# Side-chain lessons from a minibinder against a DUF304 protein

A tryptophan on a helix of the target sat in the middle of this binding site, offering both a broad ring and a hydrogen-bond donor. The target was a DUF304 domain-containing protein from Polaribacter irgensii, and the binder was a 70-residue miniprotein that met it with two helices.

Target sequence: MYIKFYDLKHTRNLIKTTIKTIEKVKIPYKKRHIHLNLILGLTWLASGILQTVQNENATFYDWYWLLLSGVYFTIYYFQIKKKYITIENGIIKKNWPFGKTMRLSEINQIKHFSGKYILTSNLKNMKIHIDLIDVESLPLLKTELDTLNAEWT

Starting binder: DSDEEDLLEILVIAQIYFFIFQIKVKKEKKKGKKKNSSKIKKLAKKLKKAPKKLAIANIYFLFYFFFPQD

All structures were computer models, and their effects on binding were predicted rather than measured. Each step made one or more swaps in the current lead, the best design up to that point.

## 1. N to I at position 58

In the binder's second helix, N58 hydrogen-bonded to that tryptophan, W44, and to the target's Y72, with L68 alongside. The predicted effect of isoleucine on binding was severely detrimental. The variant had no reliable placement, perhaps because a hydrocarbon side chain could not replace those bonds.

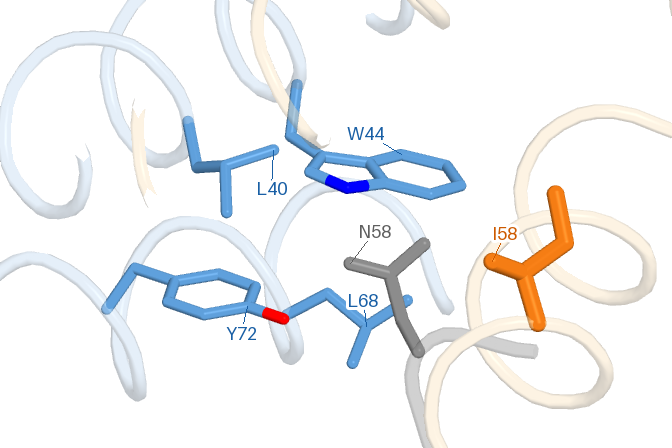
N to I at position 58, overlaid on the earlier pose near W44 and Y72, with the old side chain gray, the new one orange and target residues blue. Here and below, any dashes link polar atoms that lie close in one sampled model; a bond that most other predictions lack is treated as absent in the text.

## 2. N to E at position 58

Glutamate next replaced the asparagine bridging the target's W44 and Y72. Its predicted affinity came out behind the current lead's, and the binding mode was uncertain. Glutamate can accept hydrogen bonds, but its length and charge probably suited this greasy pocket poorly.

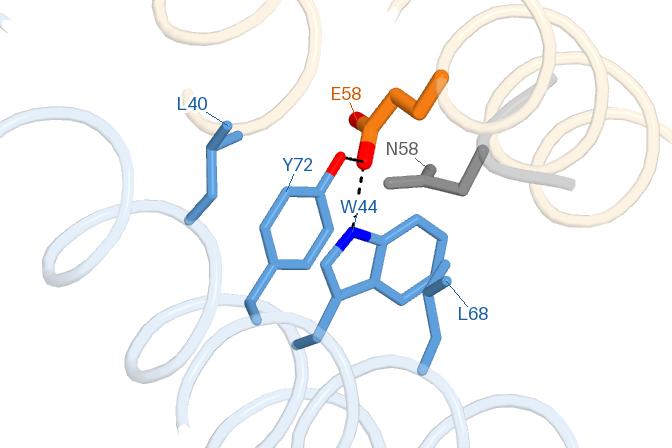
N to E at position 58, with the target's L40, W44, L68 and Y72.

## 3. Q to D at position 15

Q15, in the binder's first helix, lay against the target's T43 and W44 and hydrogen-bonded to S47. Once aspartate was in place, the modelled interaction was undermined. No dependable pose emerged; the shorter, charged side chain may have fallen short of S47.

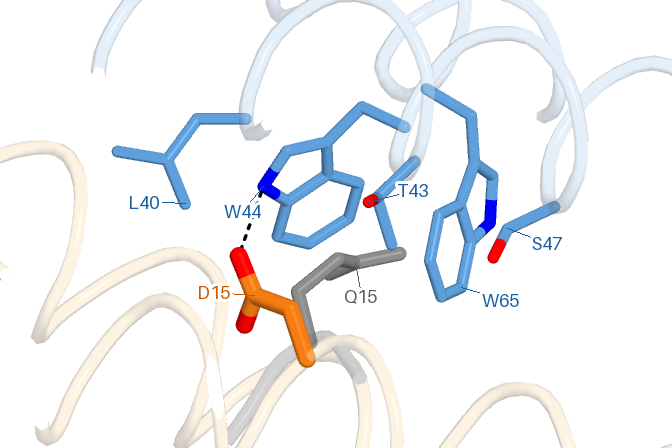
Q to D at position 15, with the target's T43, W44 and S47.

## 4. N to A at position 58

This swap trimmed the binder's link to the target's W44 and Y72 to a methyl group. The variant was dropped, as it was predicted to bind far worse. Its position was unresolved, but alanine presumably gave up both hydrogen bonding and pocket filling.

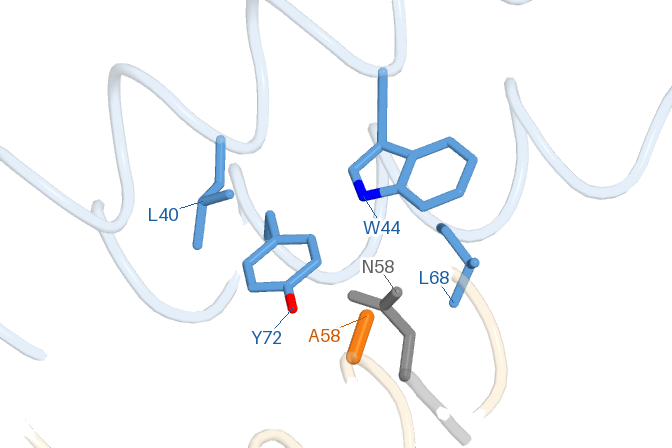
N to A at position 58, with the target's W44, L68 and Y72.

## 5. Q to I at position 15 and L to I at position 62

The binder's Q15 bonded to the target's S47, while its L62 rested against V71 and Y72. When both became isoleucine, the predicted complex was much weaker and had no settled arrangement. A lost polar group or awkward branching near the helical backbone could have been responsible; the swaps were not separated.

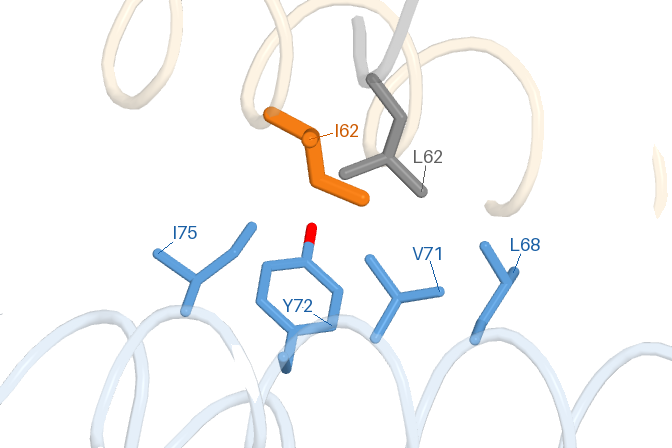
L to I at position 62, with the target's V71, Y72 and I75.

## 6. L to I at position 11 and F to N at position 66

The binder's L11 touched the target's L40, and its F66 leaned on W96. The double variant was expected to bind less avidly than the current lead. It could not be placed with certainty. Reshaping one hydrophobic contact or making the other polar might explain the loss.

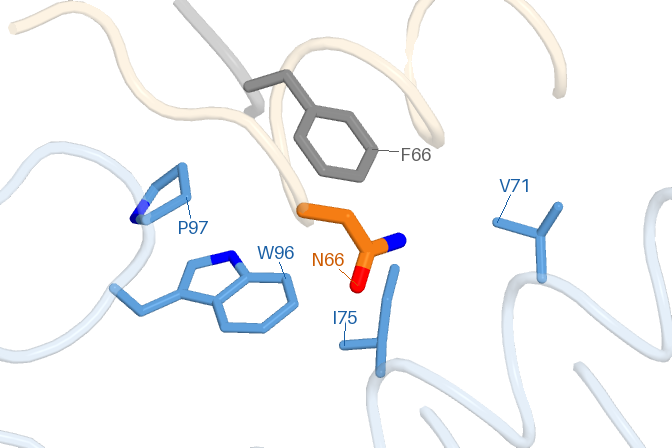
F to N at position 66, overlaid on the earlier pose near the target's I75, W96 and P97.

## 7. F to L at position 18

F18, in the binder's first helix, contacted the target's S47 and W65. The predicted effect of leucine was neutral, so the lead stayed. L18 only grazed S47, while the binder's K52 gained a salt bridge to the target's D62. The ring appeared dispensable.

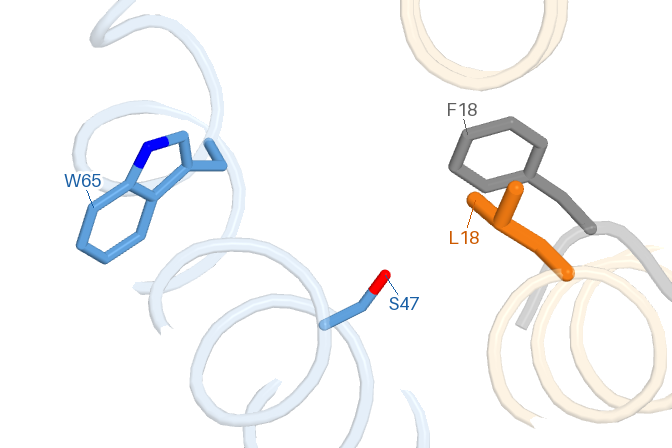
F to L at position 18, with the target's S47 and W65.

## 8. L to S at position 8 and E to A at position 9

The binder's L8 nestled against the target's H33, L36 and L40, and its E9 formed a salt bridge with R32. With both swaps, computed affinity fell behind the lead's. The pose was unreliable, and losing either the hydrophobic cover or the charge pair could have mattered.

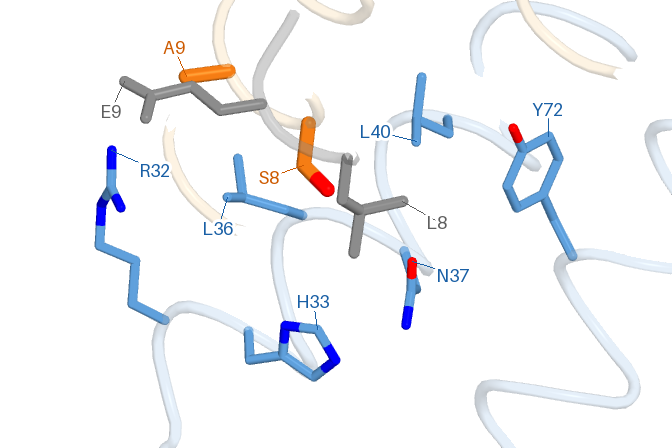
L to S at position 8 and E to A at position 9, with the target's R32, H33, L36 and L40.

## 9. F to V at position 18 and K to R at position 29

The binder's F18 met the target's S47 and W65, whereas its K29 only brushed Q54. Once both swaps were made, the predicted interaction was preserved, and neither was kept. V18 scarcely reached S47, and R29 hydrogen-bonded to the backbone of Q54. Position 18 again seemed tolerant, although the new bond might have masked a loss.

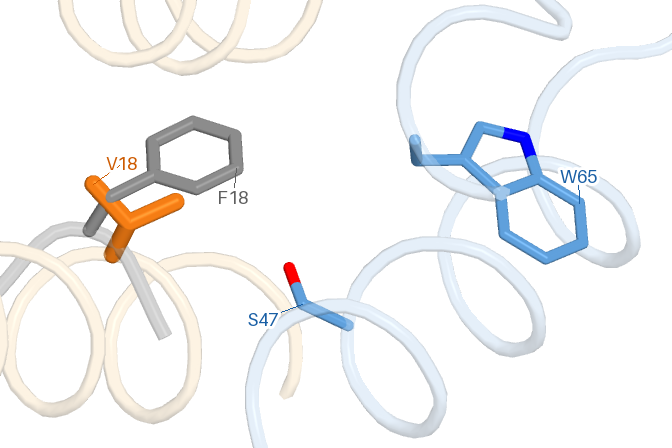
F to V at position 18, with the target's S47 and W65.

## 10. P to S at position 68

P68, at the end of the binder's second helix, had no lasting target contact. The serine variant was predicted to bind far better and became the current lead. S68 just skimmed the target's H129, and the binder's F65 moved from W96 to H33. These contacts hardly explained so large a gain. Proline lacks a backbone NH and restricts the chain, so removing it may have let the helix end settle.

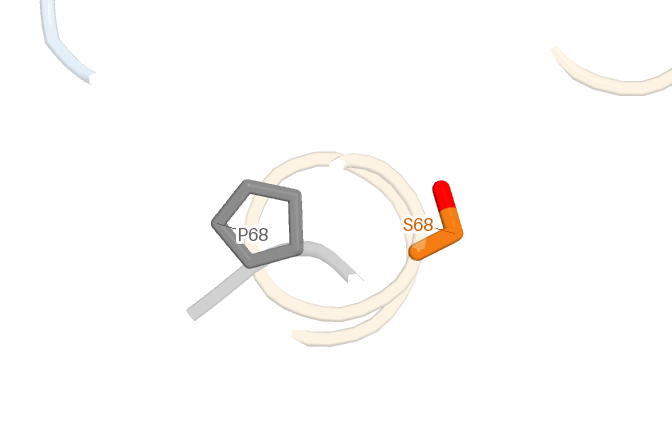
P to S at position 68, with no target residue close enough to be drawn.

## 11. L to F at position 47 and N to L at position 58

The binder's L47 lightly touched the target's Q51 and Q54, and its N58 still bonded to W44 and Y72. When both swaps were introduced, the modelled complex was much weaker, with no trustworthy pose. The result fitted the earlier nonpolar swaps at 58, though F47 might have contributed.

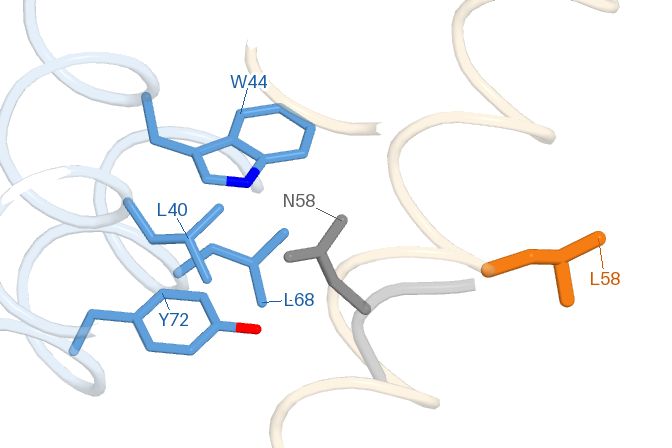
N to L at position 58, overlaid on the earlier pose near the target's W44 and Y72.

## 12. Q to R at position 22

Q22, in the binder's first helix, hydrogen-bonded to the side chain and backbone of the target's S47 and lay against L50. The arginine variant was expected to bind far less avidly than the lead. R22 touched L50 and Q51 and bonded to Q54, but abandoned S47. The longer side chain probably overshot a site that suited an amide.

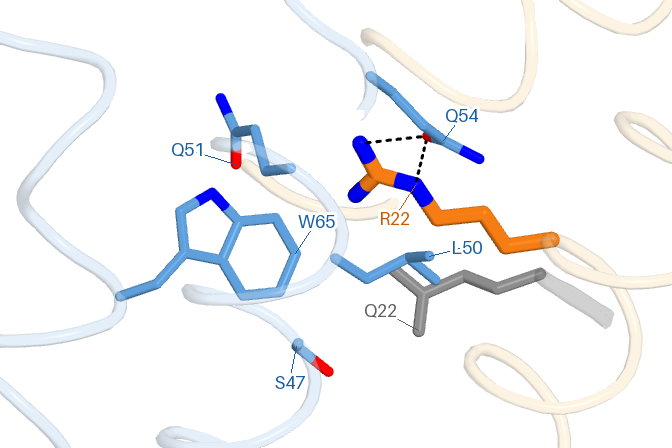
Q to R at position 22, with the target's S47, L50, Q51 and Q54.

## 13. N to H at position 58 and D to Q at position 70

The binder's N58 bridged the target's W44 and Y72, while its terminal D70 grazed F98 and K127. The predicted effect of the pair was neutral, and the lead stood. H58 kept the bonds to W44 and Y72 and reached L40; Q70 met F98 and bonded backbone to backbone with K100. The binder's Q15 lost its bond to S47. Histidine plausibly served as another neutral hydrogen-bonding group, though Q70 could have offset a cost.

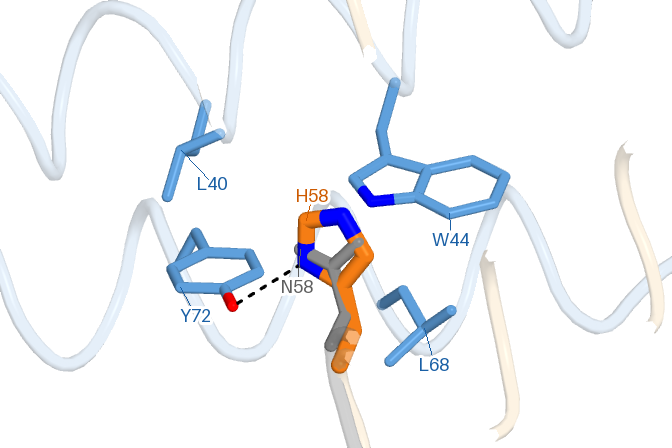
N to H at position 58, with the target's L40, W44 and Y72.

## 14. F to W at position 66

In the current lead, F66 lay against the target's I75, W96 and P97. The tryptophan variant's predicted affinity came out even, and it was set aside. W66 retained W96 and P97 but not I75, suggesting that a larger ring offered no net advantage.

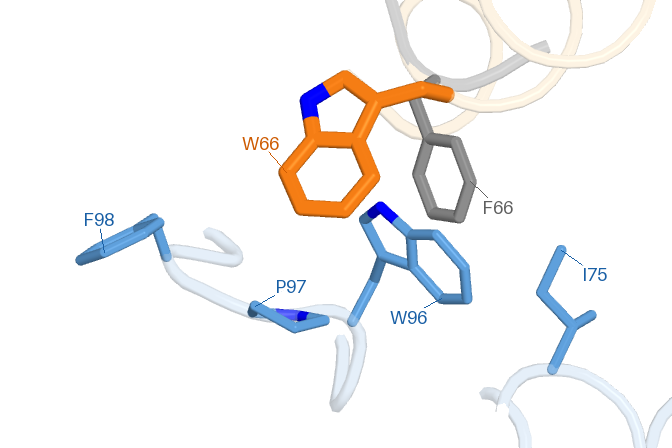
F to W at position 66, with the target's I75, W96 and P97.

## 15. E to L at position 4 and E to D at position 5

Early in the binder's first helix, E4 sat near the target's like-charged D131, and E5 formed salt bridges with K30 and R32. Once both swaps were made, the predicted interaction was strengthened, giving a new lead. L4 settled against the target's L132, D5 touched R32 and hydrogen-bonded to H33, and the binder's D6 picked up a salt bridge to R32. Trading repulsion for a hydrophobic contact may have helped, but neither swap was tested alone.

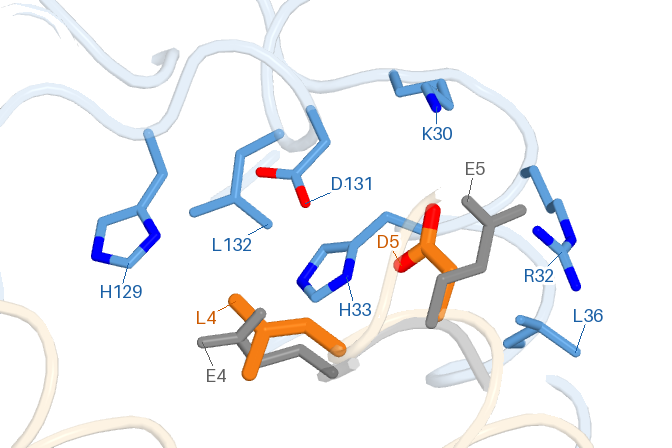
E to L at position 4 and E to D at position 5, with the target's R32, H33, D131 and L132.

## 16. I to M at position 59

I59, in the binder's second helix, had only marginal contact with the target's L68. Methionine brought no predicted gain or loss and was not kept. Its contact with L68 was equally faint, so the position probably contributed little.

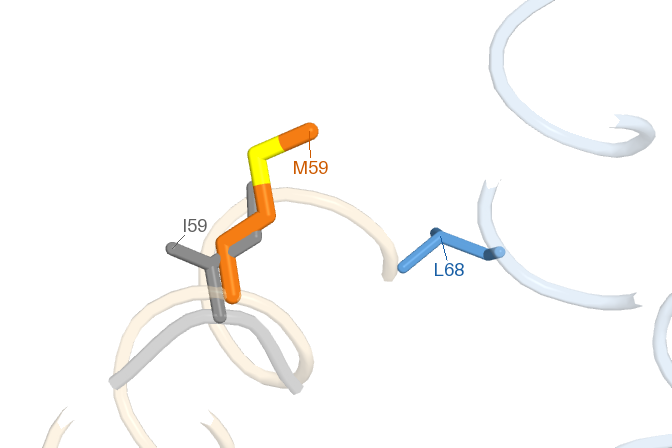
I to M at position 59, with the target's L68.

## What the predictions favored

The best design came from step 15 and carried E to L at position 4, E to D at position 5 and P to S at position 68. It was predicted to bind far better than the start, with a confidently modelled interface.

Final binder: DSDLDDLLEILVIAQIYFFIFQIKVKKEKKKGKKKNSSKIKKLAKKLKKAPKKLAIANIYFLFYFFFSQD

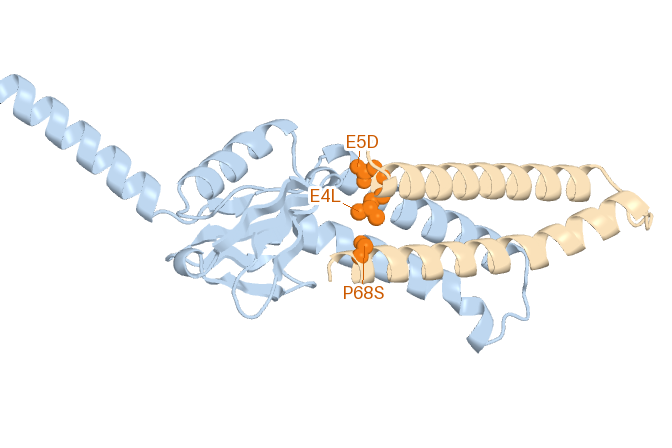
The final complex, with the target pale blue, the binder pale orange and the side chains changed from the start as orange spheres.

The predictions favored neutral hydrogen-bonding side chains at the center of the binder's face: asparagine, or possibly histidine, at 58 for the target's W44 and Y72, and glutamine at 15 and 22 for S47. Hydrophobic binder residues at 8, 11, 12, 19, 62, 65 and 66 surrounded them, although their individual importance was not established. Positions 18 and 59 tolerated the nonpolar alternatives tried.

At the edges, the favored design placed binder acids at 5, 6 and 9 beside the target's R32, leucine at 4 against its L132, and serine at 68. The choices to avoid were nonpolar or acidic residues at 58, aspartate at 15, arginine at 22, proline at 68 and, more tentatively, an acid at 4 facing the target's D131.